Q: How does a nanobody grip a site where greasy helical side chains lie among charged ones, and covering the former risks stripping water from the latter? The target is the regulatory protein ArsR from Alphaproteobacteria.

Its sequence: MQSALTLLSALAEPTRLAAVRLLWDGHEHCVCELVRVLGVTQSRMSRHMAVLKQAGVVVDRRDAQWVRYRRNPELPAEQATIINAVLTTLDASSNRRAA

The starting nanobody: QVQLVESGGGVVQPGRSLRLSCAASGSTSNILAMGWYRQAPGKQRELVASIVRVGGLTNYADSVKGRFTISRDNSKNTMYLQMNSLKPEDTAVYYCYAIKRDSSSGIYAKVYDYWGQGTQVTVSS

Structure prediction before any mutation:
């Protein structure tokens, strides 16, 4: 119960969803890169990433004075399935073009 | 190497619309996001709108939200900014930008910024 609601709540925000989409490319991204790509302040980005980390969606590591994020490689299969379905829906929406 | 070419700028009356285009050419694979910045005289360059390549999620400056719409046509490698209900405060040089990831296979990959030359938008009565 708690893990499902926590996951869905973490994904139900445009900036966090975009960050998850980026992190699912299999690479690490520093917070500076996420700020630039998503066009938000560094403080807002850091708060968003904390929500994702607390939900178990991403993991971080420190690299001197920088924090780098990547998808959580230890995601339970059920949660990975939910995230992948959400990202598939997101990808389908972006592929819908004006006829 | 990515080249960005803007078009669609001009002079318009308040309340009118313009549509900016940005065509990307060259090595356009691994572009993560594209968008628009603008710079008015005497002001710092500011983000107007951005669109993430995968998923198509958008972000807008508060000053343009509800009036401007960013979109992308993947088949033409072209990004658009539809600017409705233009105000004199929107007068600026508008720059297309793109953020591209180095195609490194490592855990850490570099990100590069590319900019167009800019197109003038003037909103005056």
């Amino acid at each position: 119960m708690q893990s499902a609601l926590t996951l869905l709540s973490a994904l139900a925000e445009p900036t966090r969803l975009a960050a998850v989409r980026l992190l699912w490319d299999g690479h690490e991204h520093c917070v500076c890169e996420l700020v630039r790509v998503l066009g938000v302040t560094q403080s807002r980005m850091s708060r968003h990433m904390a929500v994702l980390k607390q939900a178990g969606v991403v993991v971080d590591r420190r690299d001197a004075q920088w924090v780098r994020y990547r998808r959580n490689p230890e995601l339970p299969a059920e949660q990975a399935t939910i995230i992948n379905a959400v990202l598939t829906t997101l990808d389908a929406s972006s592929n819908r073009r004006a006829a | 190497q990515v080249q960005l070419v803007e078009s669609g700028g001009g002079v318009v009356q308040p309340g009118r619309s313009l549509r900016l285009s940005c065509a990307a050419s060259g090595s356009t694979s691994n572009i993560l996001a594209m968008g628009w910045y603008r710079q008015a005289p005497g002001k710092q360059r500011e983000l107007v709108a951005s669109i993430v390549r995968v998923g198509g999620l958008t972000n807008y400056a508060d000053s343009v939200k509800g009036r401007f719409t960013i979109s992308r046509d993947n088949s033409k490698n072209t990004m658009y900014l539809q600017m409705n209900s233009l105000k004199p405060e929107d007068t600026a040089v508008y720059y297309c930008y793109a953020i591209k990831r180095d195609s490194s296979s490592g855990i850490y990959a570099k990100v590069y910024d590319y900019w167009g030359q800019g197109t003038q938008v003037t909103v005056s009565s």

A: Nothing here comes from an assay; all structures and effects on binding are a model's predictions. Numbering runs sequentially along each chain, with no antibody scheme. Initially, binder L32 and A33 in CDR1 and I99 in CDR3 gather around target V37. In CDR2, binder L57 covers target P14 and A18, and binder N59 hydrogen-bonds to the backbone of target L38. Binder D113 forms a salt bridge with target R36. Each round mutates the best nanobody so far, called the reference, and is judged against it.

Q: What does S50G do to binding?

A: Nothing notable; predicted binding holds steady, and the reference stays. Binder S50 in CDR2 only grazes target V37 and L38, so there may be little to lose, though the glycine variant's placement is uncertain.

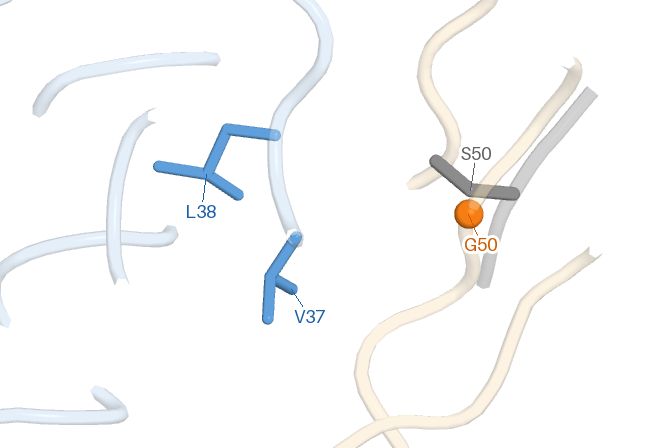
S50G beside target V37 and L38, with the old side chain gray, the new one orange and target residues blue. Each close-up shows one of several predicted models, with close polar atoms joined by dashes; the text follows the consensus of the predictions, so the two can differ.

Q: What verdict would you give A33L, S50M and V52L?

A: Unfavourable; predicted binding goes down. All three enlarge side chains facing target V37. Crowding is plausible, but there is no reliable pose to confirm it or single out one mutation.

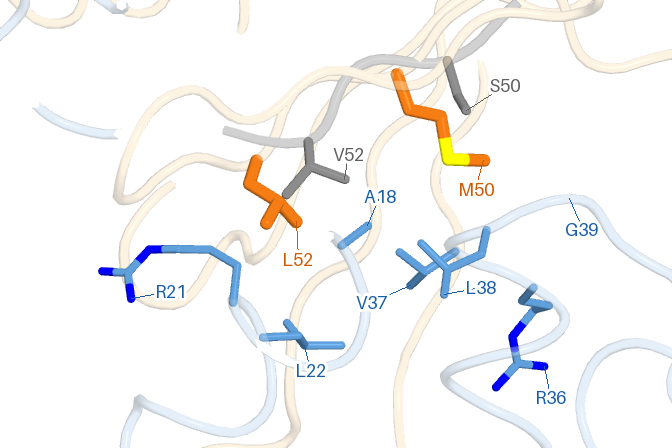
V52L and S50M near target L22, V37 and L38.

Q: Do L57K, N59I and I99V improve binding?

A: No, they make predicted binding worse, with no dependable pose. Lysine brings charge toward nonpolar target P14 and A18, isoleucine cannot make the side-chain hydrogen bond of binder N59, and valine offers less surface to target R36 and V37. Any of these could contribute.

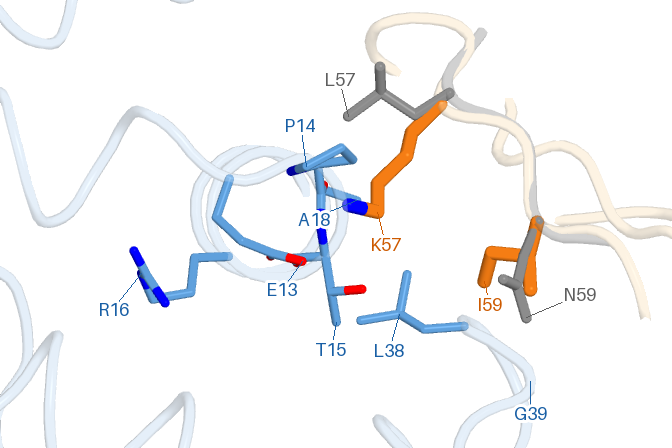
L57K and N59I laid onto the earlier pose, near target P14, A18 and L38.

Q: What do V54L, L57R and I99W do to binding?

A: They weaken it in the model. Binder V54 in CDR2 rests against target R21, and binder I99 against target R36 and V37. Both grow while position 57 becomes charged. The variant cannot be placed reliably, so bulk and charge remain only suspects.

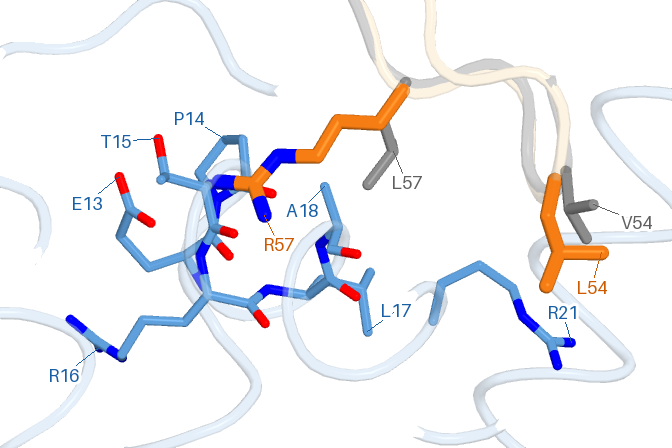
L57R and V54L laid onto the earlier pose, near target P14, A18 and R21.

Q: What is your verdict on L32R, G55A and D113Y?

A: Unfavourable; computed binding falls, and the pose is unresolved. Arginine replaces a hydrophobic contact with target V37, and tyrosine cannot keep the salt bridge to target R36, both plausible costs. Alanine adds a methyl where binder G55 skims target L90 and S94.

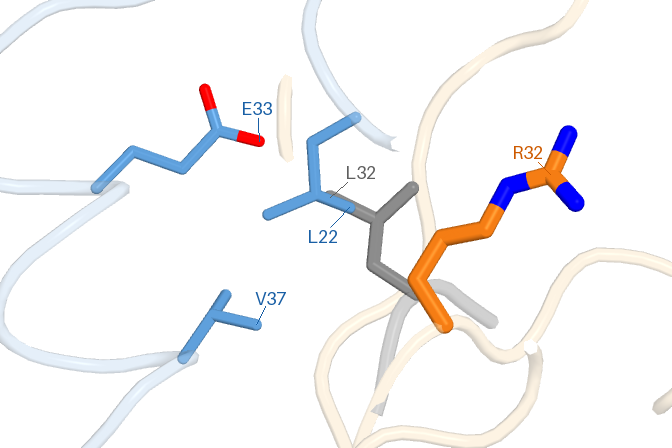
L32R near target L22, E33 and V37.

Q: Do G55W, I99F and I107T improve binding?

A: Yes, predicted binding improves, and this becomes the reference. Where glycine hardly reaches the target, W55 in CDR2 lies against target L17, R21, L87, L90 and S94 and hydrogen-bonds to target D91. An indole suits such a patch, offering a broad nonpolar face and an NH donor.

Binder F99 keeps target V37 and trades target R36 for E33, while binder T107 only brushes target E28. Elsewhere, binder V52 settles against target V37, though binder L57 loses target A18. The tryptophan looks influential, but it is not tested alone.

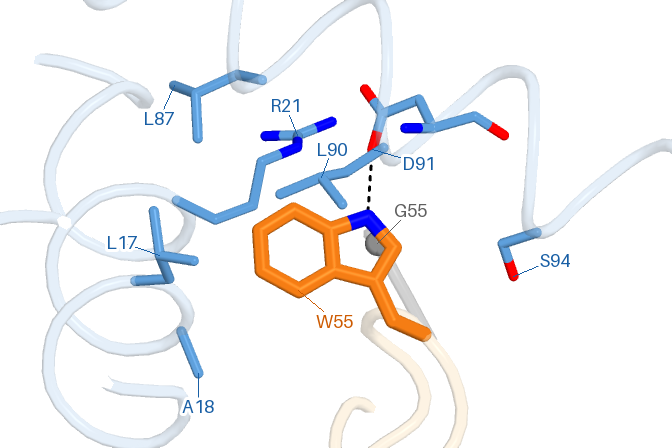
G55W among target L17, R21, L87, L90, D91 and S94.

Q: What does L57D do to binding?

A: It weakens predicted binding severely, leaving no trustworthy pose. Binder L57 lies against the ring of target P14. Aspartate probably gives up that hydrophobic contact and puts a carboxylate where shedding water is costly.

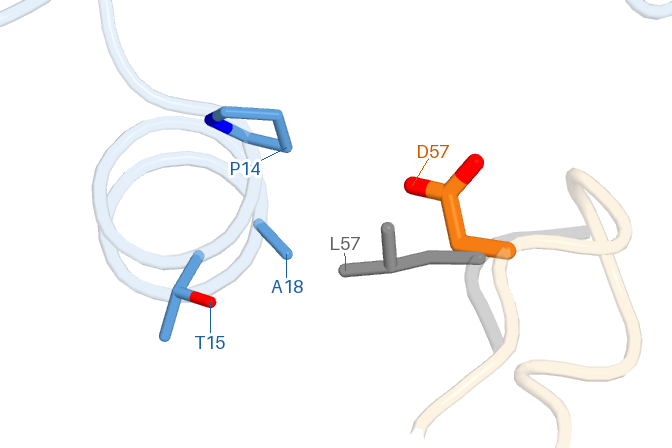
L57D laid onto the earlier pose, near target P14, T15 and A18.

Q: How would you judge A33T?

A: Favourable; predicted binding goes up, and the reference takes it on. Like alanine, threonine touches target V37, but it also hydrogen-bonds to that residue's backbone. Adding a hydroxyl with little extra bulk probably explains the gain. CDR3 adjusts too: binder T107 gains a backbone hydrogen bond to target R68, while bonds to target H29 and R61 disappear.

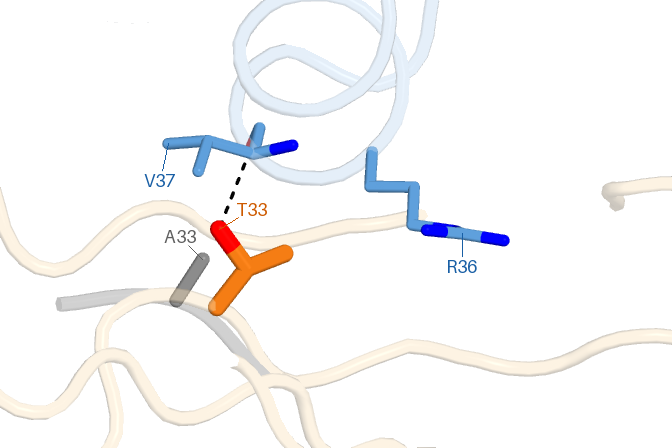
A33T beside target R36 and V37.

Q: Do L57F, S103R and Y108Q improve binding?

A: No, modelled binding gets worse. Binder F57 touches target P14 just as leucine does, and position 103 in CDR3 still only skims target H27. Glutamine gives up the hydrogen bond from binder Y108 to target D63 and its packing against target D63 and R68. The bond from binder T107 to target R68 also goes, so the losses appear uncompensated.

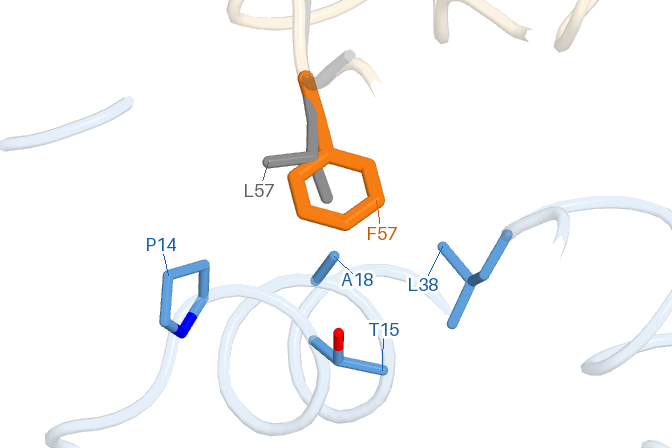
L57F near target P14, T15, A18 and L38.

Q: What do T33H, Y97I and Y108E do to binding?

A: They weaken it greatly in the prediction. Histidine may be too large for threonine's place against target V37, and glutamate may be repelled by target D63. Binder Y97 has only a glancing contact with target R36 to lose. Without a credible pose, these remain guesses.

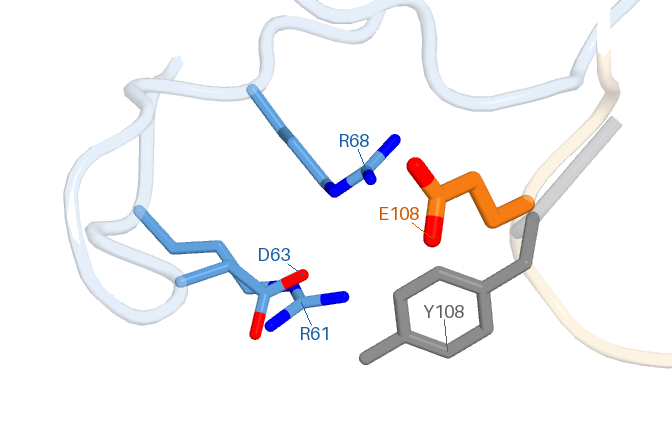
Y108E laid onto the earlier pose, near target R61, D63 and R68.

Q: What verdict would you give V52W, V54Q and T107W?

A: Neutral; predicted binding is flat, so the reference stands. Binder W52 extends beyond target V37 and L38 to target A18, R21 and L22, the patch that binder V54 covers in the reference. Binder Q54 instead hydrogen-bonds to target D91, and position 107 lets go of target E28 and R68. Gains and losses seem to cancel.

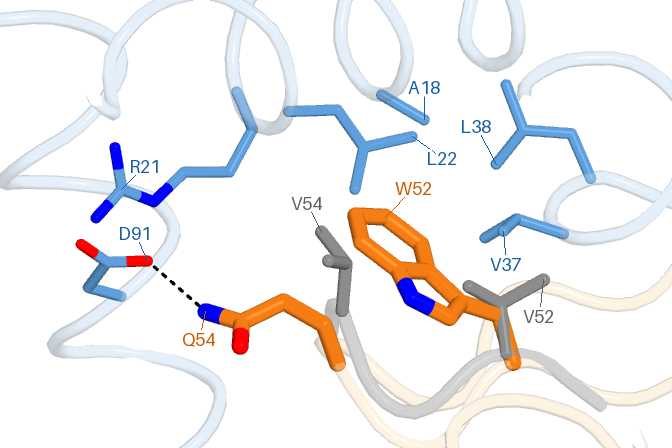
V52W and V54Q near target A18, R21, L22, V37 and D91.

Q: Do L32I, V54A and R101Q improve binding?

A: No, predicted binding is worse. Binder R101 in CDR3 forms salt bridges with target D25 and E33, which neutral glutamine cannot replace. Binder I32 scarcely reaches target V37, and binder A54 leaves target A18, R21 and L22. The nanobody shifts, gaining a salt bridge from its D62 to target R44 but drawing its W55 off target L17 and L87, apparently a poor exchange.

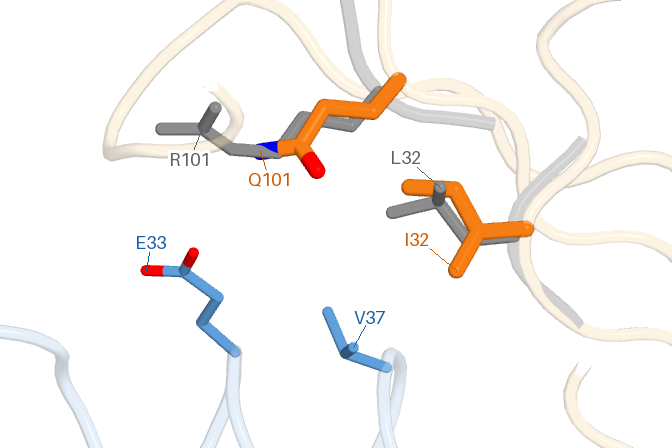
R101Q and L32I near target E33 and V37, with the old binder laid onto the new pose.

Q: What do V52L, L57I and N59D do to binding?

A: They sharply weaken computed binding, and no clear pose emerges. Aspartate lacks the amide donor of binder N59, so it probably cannot keep the bond to the backbone of target L38. The other mutations reshape hydrophobic side chains facing target V37, L38 and P14, and may share the blame.

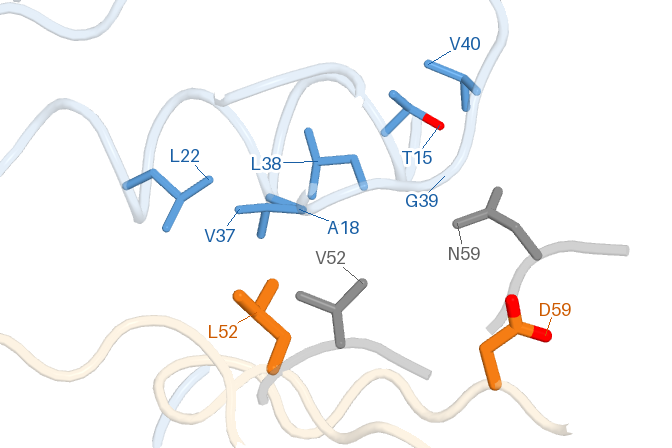
V52L and N59D near target V37, L38 and G39.

Q: What is your verdict on V52A, L57F and Y108Q?

A: Favourable; predicted binding rises, and all three enter the reference. Binder A52 nearly withdraws from target V37, and binder Q108 again gives up tyrosine's contacts. This time, however, binder F57 spreads across target P14, T15, A18 and L38. With valine at 52 it reaches only target P14, so the smaller neighbour may make room for the ring.

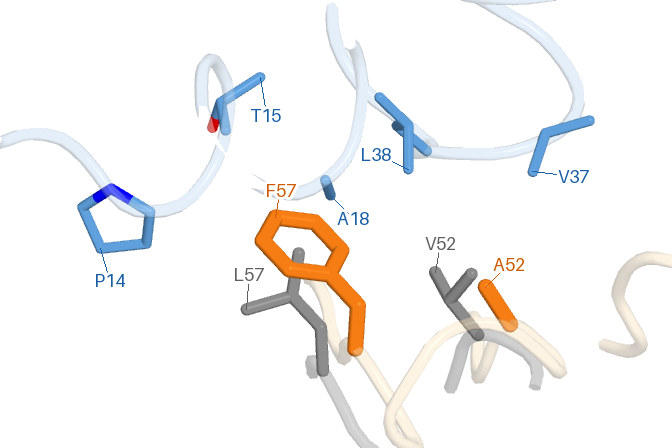
L57F and V52A near target P14, T15, A18, V37 and L38.

Q: Does S103R alone improve binding?

A: No, it is predicted to be roughly neutral and is not kept. Serine brushes target H27, while arginine finds no lasting partner. This variant differs from the unfavourable L57F, S103R and Y108Q round only by V52A, which supports a benefit from alanine in that setting.

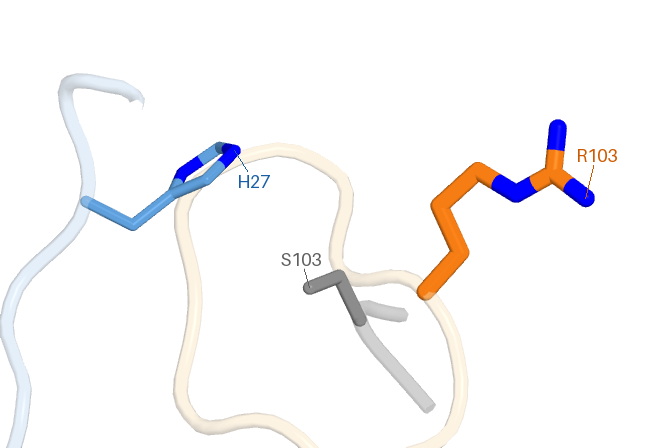
S103R near target H27.

Q: What do L32Y, T33K and N59L do to binding?

A: They weaken predicted binding by a wide margin. Tyrosine and lysine may crowd target V37, and the threonine and asparagine that bond to the backbone of target V37 and L38 are both gone. The new contacts are too uncertain to describe.

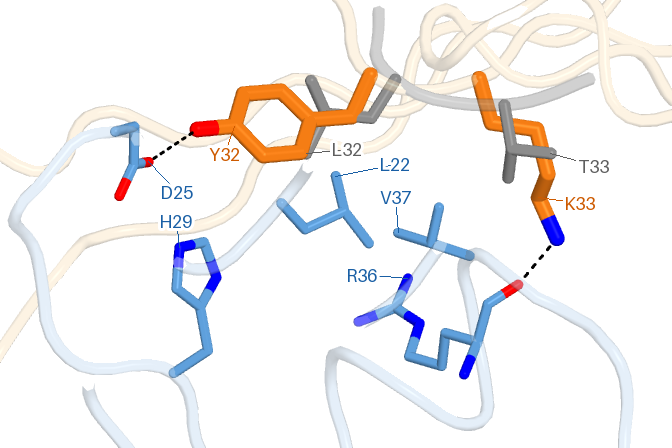
L32Y and T33K near target L22, D25, H29, R36 and V37.

Q: How would you judge L32A, S103R and V111L?

A: Favourable; modelled binding goes up, making this the reference. Binder R103 now rests on target H27, hydrogen-bonds to target H29 and forms a salt bridge with target E33. Binder A32 eases off target V37, while binder R101 gains packing against target E33 and V37. Binder L111 keeps valine's contact with target E33. Since S103R alone is neutral, L32A, V111L or both probably help CDR3 settle around that glutamate.

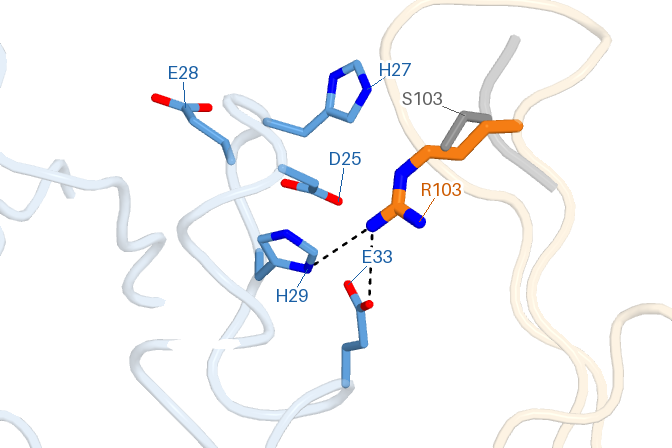
S103R near target H27, H29 and E33.

Q: Do A52W, N59Q and F99N improve binding?

A: No, predicted binding is far worse, with no convincing pose. Glutamine may overshoot the backbone of target L38 and G39, and asparagine removes a ring lying against target E33, R36 and V37. Tryptophan at 52 is tolerated in an earlier round, but might now compete with binder F57 for space.

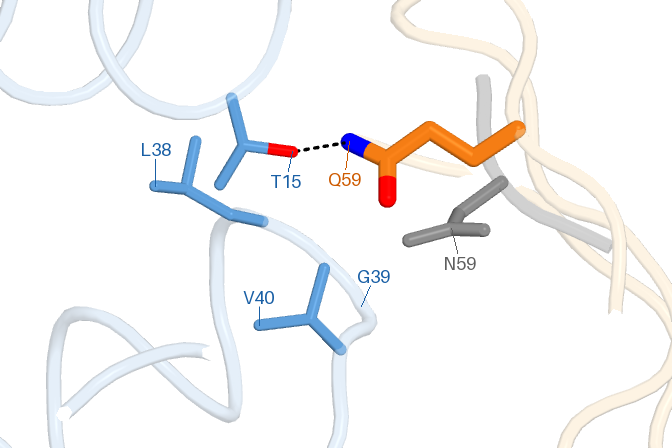
N59Q near target T15, L38, G39 and V40.

Q: Which design comes out best overall?

A: The reference from the L32A, S103R and V111L round, which also carries A33T, V52A, G55W, L57F, I99F, I107T and Y108Q. It is predicted to bind far better than the start, with a confidently modelled interface.

Its sequence: QVQLVESGGGVVQPGRSLRLSCAASGSTSNIATMGWYRQAPGKQRELVASIARVWGFTNYADSVKGRFTISRDNSKNTMYLQMNSLKPEDTAVYYCYAFKRDRSSGTQAKLYDYWGQGTQVTVSS

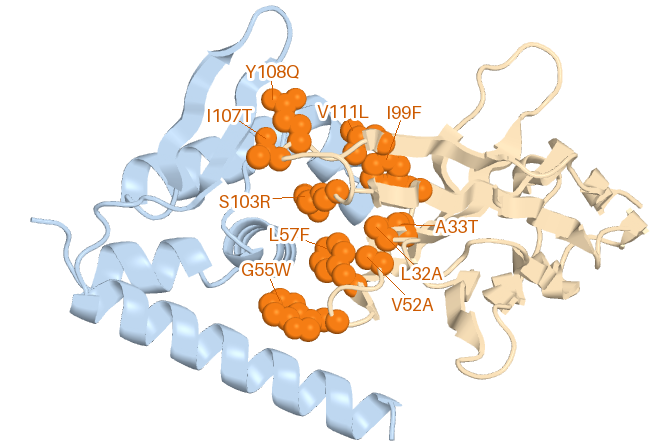
The whole final complex, with the target pale blue, the binder pale orange and side chains that differ from the start as orange spheres.

Q: So what does this target want from a binder?

A: The predictions favour aromatic rings on its nonpolar surfaces: binder W55 among target L17, L87 and L90 with a bond to target D91, binder F57 over target P14 and A18, and binder F99 against target V37, though each arrives alongside other mutations. They favour short polar side chains, binder T33 and N59, for the target backbone from V37 to G39. Complementary charges complete the interface, with binder R101 and R103 meeting target E33 and binder D113 meeting target R36. Small residues at binder 52, and perhaps 32, appear to let neighbours fit.

The clearest thing to avoid is aspartate at binder 57. Combined mutations also argue, less directly, against positive charge there, bulky side chains at binder 33, and replacing binder N59, R101 or D113.